# Editing a minibinder against a Chloroflexota DinB-like protein

The surface this binder covers, on a DinB-like domain-containing protein from Chloroflexota, is mostly loop, with a few residues supplied by helices. It mixes aromatic rings and prolines with charged side chains.

Target sequence: MDYSEIIISQYQAALEMLKQTIARCPDSIWNSPDDKTRFWHIAYHALFYTHLYLQDSEQAFTPWAKHRKEYQFIGHLPWPPHSPPQISEPYDKDSVLEYLAFCQRQVIERVPQLNPEAASGFDWLPFSKLELQFYTIRHIQQHTGELMERLGTRADVKIDWVGMQHTMPTER

Starting minibinder, 78 residues: GLTKEDFEDFMRQKREIMRKYNALQKELDAAQKALAAKGGKSEALKQEIARIKWQQELLERPFAYVLSDFIKKALGLN

This is the structural model for those sequences.
């Protein structure tokens, strides 16, 4: 099994846990006004950066066709004057699941195409594309964990652990 | 304080960014017209529209820095 197959397996495992987390989120939690950062927004943010970090660079990126400007940011914009992002209509659950499925396909398509020794392609991430994939998987799982905590605490929903997930098990 | 050179530099940078943005806007308008002519049913055109919109989003960042620097100079903050 080469590096691509290992990385794909761990991406898909993390995305499967996020998928189940999104799918099992009750309507009352999805956009709850009690949360400073909404459940749907954290899920979209995690998926946006999964999609972005699979690309060669920020300039080479084409966002998901349903991308809404600034929705990728949590808290404040990273440039002056650091205003909060302009967020209005939430994405519904089906749209976020559609984007997740798109990200799963992007993992399969893009991971084998990346040169692991090349620079990440993102100025704020001064390491290799190989390290970027580990960075990105960690990012998915960190946000999935915070969403799972909301589900466990508020809705007594438990998401099962996924240790690995291959997408092309017969092509090695 | 704000010098004549500071104002001229700001206006030059603003014009350059706006020229790029307006060129992208012409591309965007054309792609949206082409998509409408196909009844909104071209994935290639939807992807092209998303690409152009993203390039416009990226231009807002350098403009934000150009404007912030100009305001700081106008206010004497450096």

Every structure and change in binding described here is predicted, not measured.

The binder docks through its second helix. Its Trp54 lies against target Phe48, Glu58, Phe61 and Pro63. Its Glu60 and Arg61 form salt bridges with target Lys69 and Glu58, respectively, while its Arg61, Ala64, Tyr65 and Ser68 cover the target's Trp79–Pro80 loop. Each round edits the running best, initially this design. Edits lie in helix 2 unless noted.

## Round 1: N22E, R51K, Q55M

For these edits, the model expects binding to hold. Binder Arg51 only grazes target Thr62, whereas lysine rests against it and hydrogen-bonds to the backbone of target Gln59 and Phe61. Q55M gives up a hydrogen bond to the Gln59 backbone, and N22E, in helix 1, makes no lasting contact. Gains and losses may cancel, and the edits are not kept.

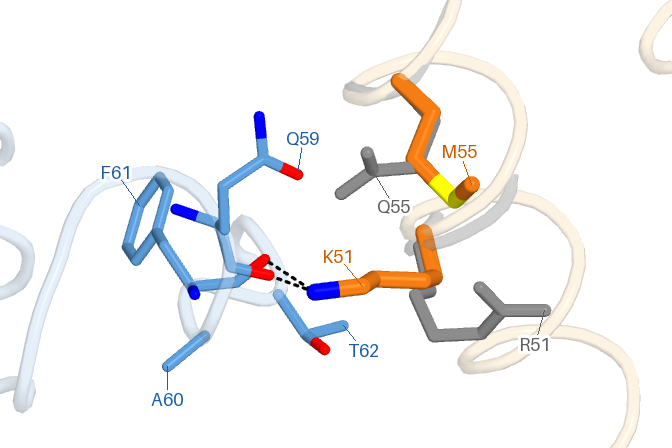
R51K and Q55M near target Gln59, Phe61 and Thr62, with old side chains gray, new ones orange and target residues blue. Only one of the repeated predictions is pictured each time, with dashes for its possible hydrogen bonds; the description keeps to bonds found in a majority of the models.

## Round 2: E57L, E60H, A64V

This set yields a far looser predicted binder and is discarded. It removes binder Glu57, which hydrogen-bonds to target His67, and Glu60, the partner of target Lys69, while adding bulk beside target Trp79. The variant cannot be placed reliably, so its new contacts are unknown.

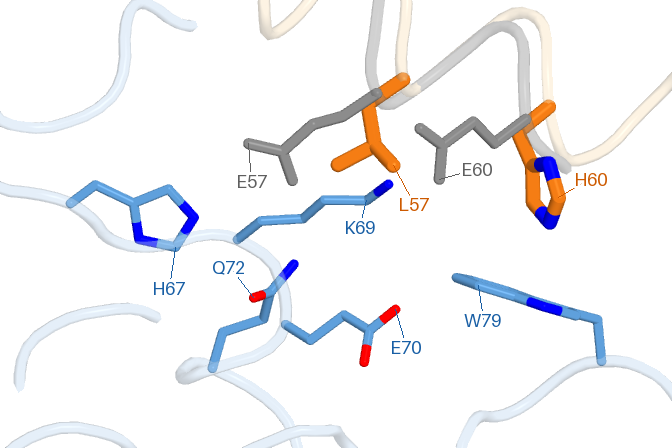
E57L and E60H with target His67, Lys69 and Glu70.

## Round 3: E60R, R61T, A64E

The computed call on this trio: far worse. Binder Arg60 pairs with target Glu70 but brings positive charge near target Lys69. Binder Thr61 and Glu64 still touch target Trp79, yet neutral threonine loses the bridge to target Glu58. The original charge pairs appear more valuable than the new one, and the starting design stays.

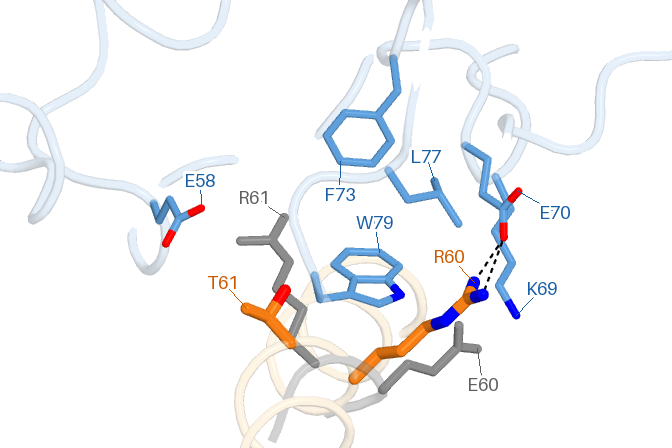
E60R and R61T with target Glu58, Lys69, Glu70 and Trp79.

## Round 4: R51T, E57S, S68L

This variant loses predicted affinity and is dropped. Binder Thr51 gains a hydrogen bond to target Thr62, and Leu68 keeps serine's contact with target Pro80. However, the short Ser57 lets go of target His67 and Lys69, and binder Tyr65 leaves target Trp79, losses that may outweigh the new bond.

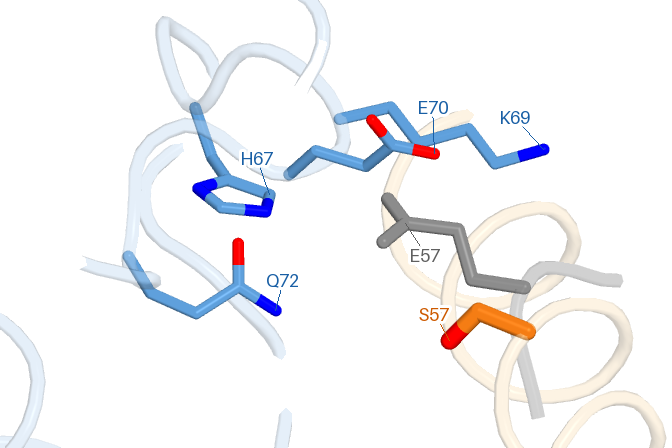
E57S beside target His67 and Lys69.

## Round 5: D29E, Q55M, P62D

The model expects these edits to strengthen binding, and all three enter the running best. Binder positions 29 (helix 1) and 62 have no persistent target contact before or after. Q55M again loses its hydrogen bond to target Gln59, and binder Trp54 and Leu58 shed some packing. The contacts do not explain the gain.

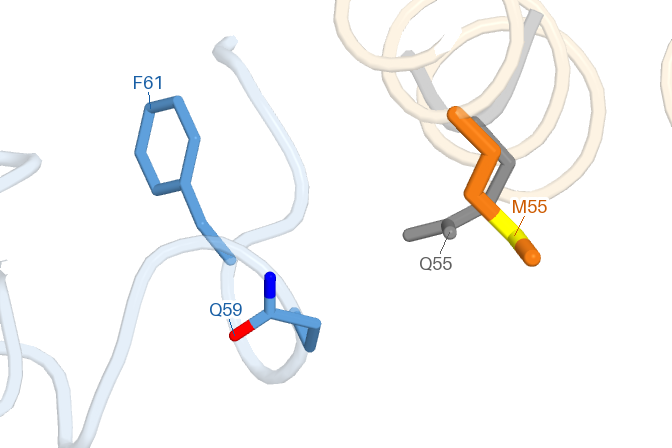
Q55M beside target Gln59 and Phe61.

## Round 6: E57R, L58P, A64P

Applied together, these edits yield a much looser modelled binder, with no dependable docking, and are set aside. Prolines replace side chains that touched target Glu58 and Trp79. Lacking a backbone amide hydrogen, proline may disrupt the binding helix, while E57R reverses a charge beside target Lys69.

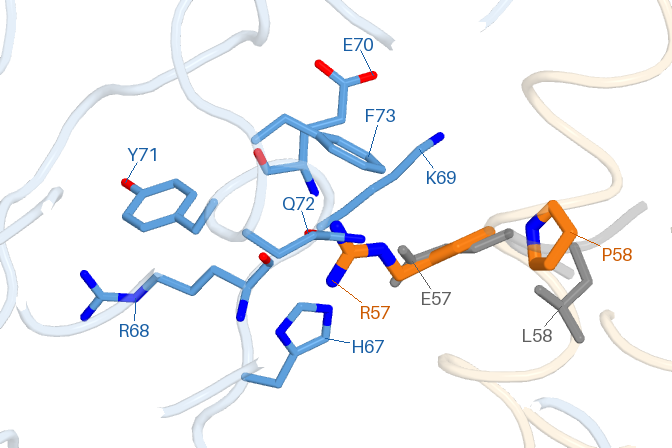
E57R and L58P laid onto the earlier design's pose, near target His67, Lys69 and Gln72.

## Round 7: E57R, R61E, A64L

The prediction for this set: far worse, leaving the running best unchanged. No trustworthy complex emerges, but the old geometry suggests repulsion. Binder Arg57 would face target Lys69, and binder Glu61 would face target Glu58. A64L also enlarges a side chain next to target Trp79.

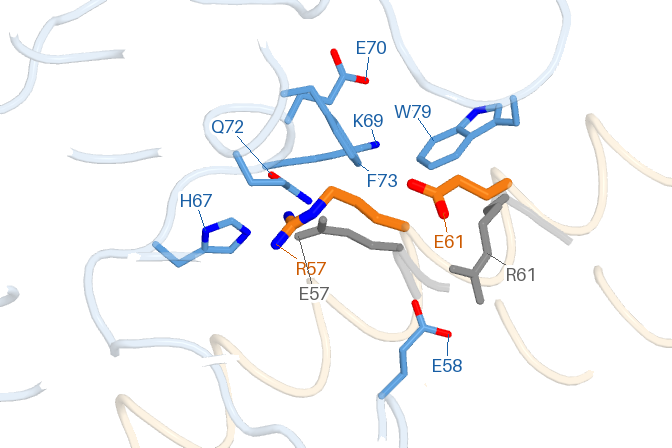
E57R and R61E laid onto the earlier design's pose, near target Glu58, Lys69 and Trp79.

## Round 8: K46Y, A50M, E57Q

This variant keeps roughly the same predicted affinity and is not adopted. Binder Tyr46 newly brushes target Ala65, and Met50 settles against target Pro63 and His67, where alanine only skimmed the loop. Binder Gln57 trades target His67 and Lys69 for Trp79. The negative charge at 57 thus seems dispensable, at least alongside these edits.

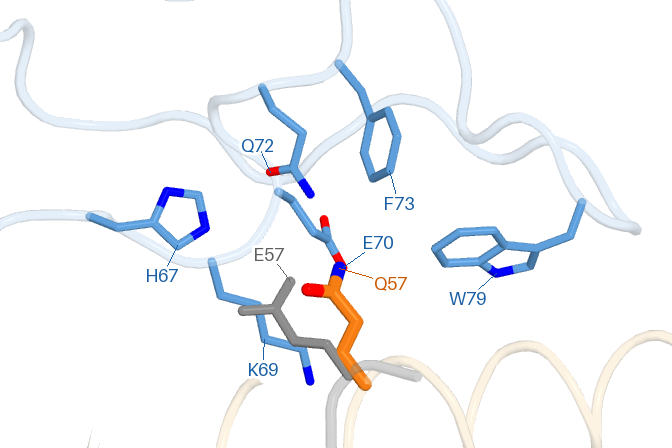
E57Q with target His67, Lys69 and Trp79.

## Round 9: A50S, R61I, Y65V

Here the model expects binding to fall sharply, so nothing carries forward. Binder Ser50 stays as peripheral as alanine. Binder Ile61 retains target Trp79 but cannot pair with target Glu58. Binder Val65 hardly reaches Trp79, whereas tyrosine covered both it and target Pro80. Lost charge and lost ring surface may both contribute.

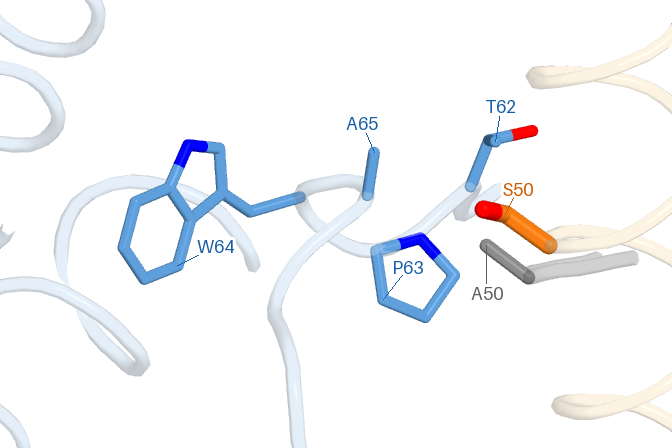
A50S beside target Thr62, Pro63, Trp64 and Ala65.

## Round 10: Q47H, E57F, R61H

These edits yield a far weaker predicted binder and are discarded. Binder His47 meets target Thr62 more fully than glutamine did, and Phe57 lies against target Lys69, Phe73 and Trp79. Binder His61 still touches Trp79. The added packing apparently cannot repay the lost bridge to target Glu58 and hydrogen bond to target His67.

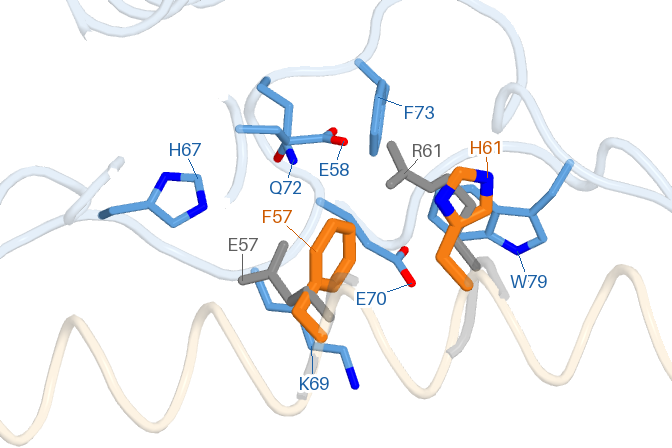
E57F and R61H with target Glu58, Lys69, Phe73 and Trp79.

## Round 11: R61Y, Y65F, S68F

The modelled call on these aromatic edits: far worse, and none is kept. Binder Tyr61 hydrogen-bonds to target Gln72 and contacts target Phe73 and Trp79, but forfeits the salt bridge. Binder Phe65 loses target Pro80, which Phe68 touches as serine did. Again, new contacts seem a poor substitute for the charge pair.

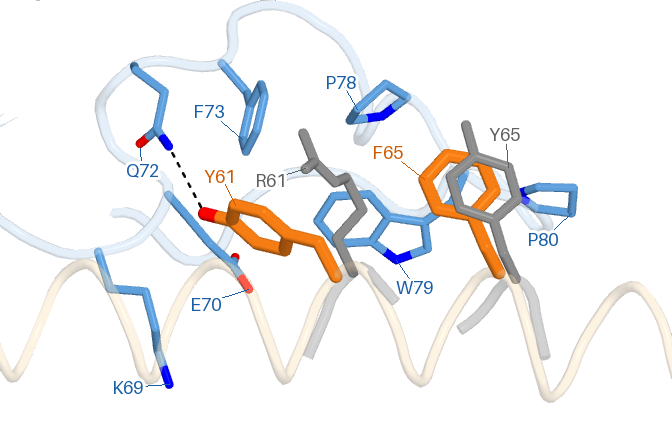
R61Y and Y65F with target Gln72, Phe73, Trp79 and Pro80.

## Round 12: W54F, E57V, E60K

This variant loses much of its computed affinity and is dropped. Its placement is uncertain, so only the old contacts offer clues. W54F shrinks the ring lying against target Phe48, Phe61 and Pro63, and removes the donor for a hydrogen bond to the target's Glu58 backbone. Binder Val57 cannot hydrogen-bond through its side chain, and Lys60 may repel target Lys69.

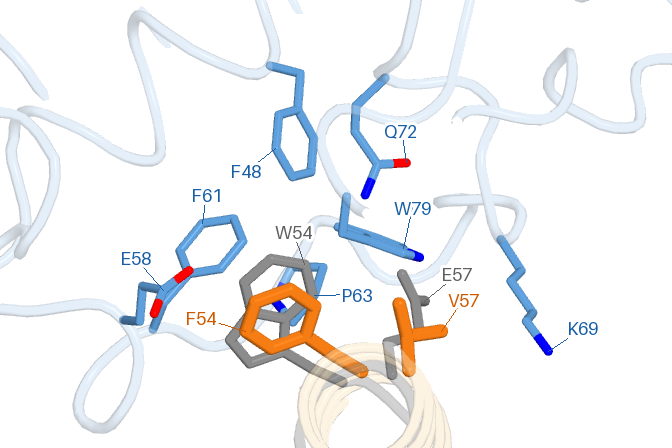
W54F and E57V laid onto the earlier design's pose, near target Phe48, Phe61, Pro63 and Lys69.

## Round 13: E57D, R61M, Y65F

For this set, binding is expected to fall steeply, and the running best stands. Binder Asp57 stays against target Lys69 but loses the bond to target His67. Binder Phe65 preserves tyrosine's packing, and Met61 contacts target Phe73 and Trp79 without a salt bridge. With so much packing intact, the missing polar interactions are the likelier cause.

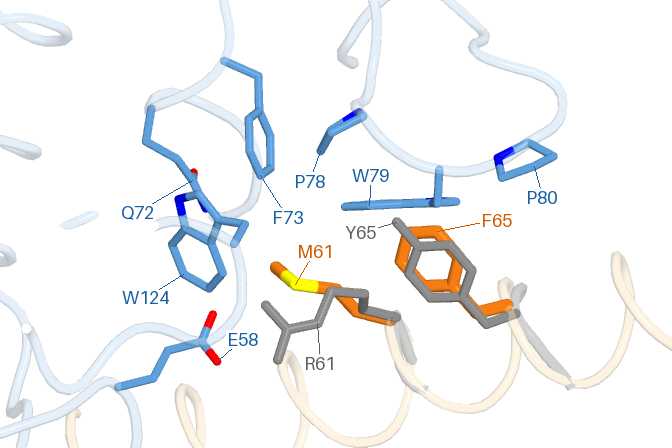
R61M and Y65F with target Glu58, Phe73, Trp79 and Pro80.

## Round 14: A50P, L58A, R61A

Together these edits yield a far looser binder in the model and are not retained. No binding mode is clear. The alanines strip away binder Leu58 and Arg61, which both engaged target Glu58, and proline at 50 may distort the helix.

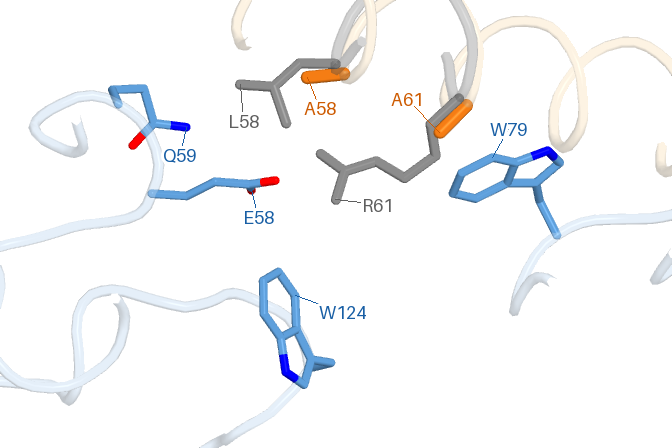
R61A and L58A with target Glu58, Gln59 and Trp79.

## Round 15: A50M, R51Y, R61N

The predicted call for this trio: far worse, with no reliable complex, so it is set aside. Binder Ala50 and Arg51 only skimmed the loop around target Thr62, and A50M was tolerated in round 8. Losing binder Arg61's salt bridge is a plausible cause, although the bulky Tyr51 could contribute.

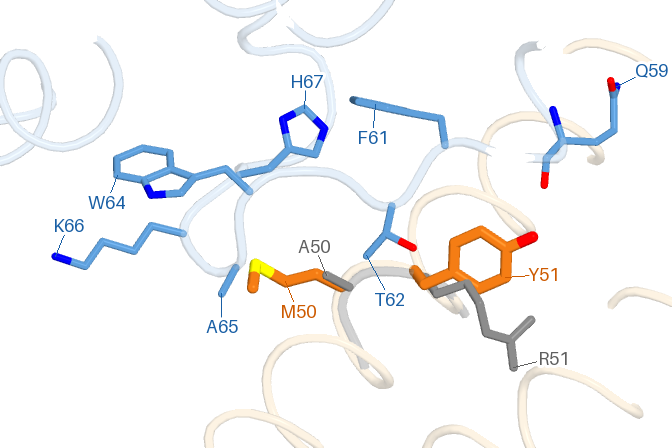
A50M and R51Y laid onto the earlier design's pose, near target Thr62, Trp64 and Ala65.

## Round 16: K4E, A37E, E57M

This variant gains predicted affinity and becomes the running best. Binder Met57 leaves target His67 and Lys69 for Trp79, whose ring suits a flexible, nonpolar side chain. Binder Trp54 gains packing against target Leu52 and Glu58. These shifts may explain the gain, but the helix 1 edits, though lacking stable contacts, make the binder more negative, so E57M cannot take sole credit.

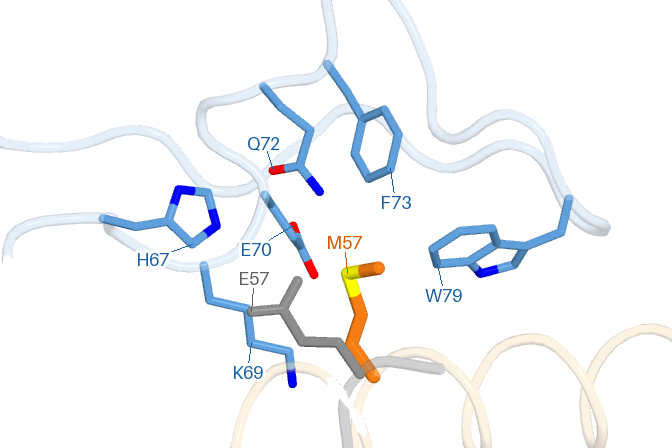
E57M with target His67, Lys69 and Trp79.

## The final design: K4E, D29E, A37E, Q55M, E57M, P62D

The best design overall combines rounds 5 and 16 and is predicted to bind better than the start, with a confidently modelled interface.

Final sequence: GLTEEDFEDFMRQKREIMRKYNALQKELEAAQKALAEKGGKSEALKQEIARIKWMQMLLERDFAYVLSDFIKKALGLN

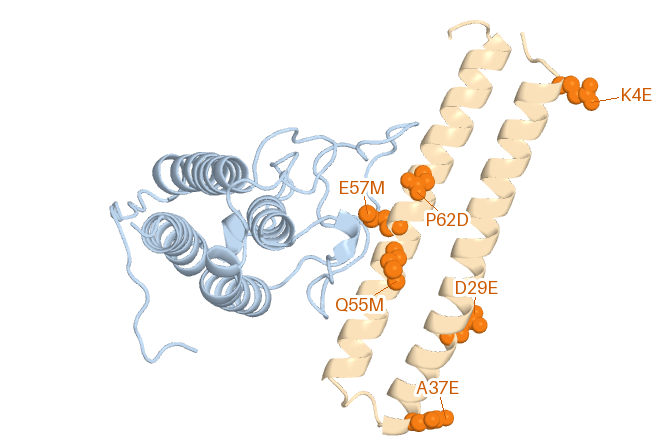
The whole final complex, with the target pale blue, the binder pale orange and side chains that differ from the start as orange spheres.

## What this target wants from a binder

The predictions favor an unbroken helix with arginine at binder position 61, pairing with target Glu58 while lying against target Trp79. Every variant replacing it fares far worse, though always with other edits present.

The favored binders also keep Trp54 against target Phe48, Phe61 and Pro63, Leu58 against target Glu58, and Glu60 opposite target Lys69. Their small Ala64, aromatic Tyr65 and Ser68 cover the target's Trp79–Pro80 loop. At binder position 57, a long, flexible, neutral side chain reaching target Trp79 seems suitable, with methionine in the best design.

The predictions argue against prolines within the binding helix, positive charges facing target Lys69, and trading salt bridges for extra packing. Because the edits come in groups, each of these preferences remains an inference.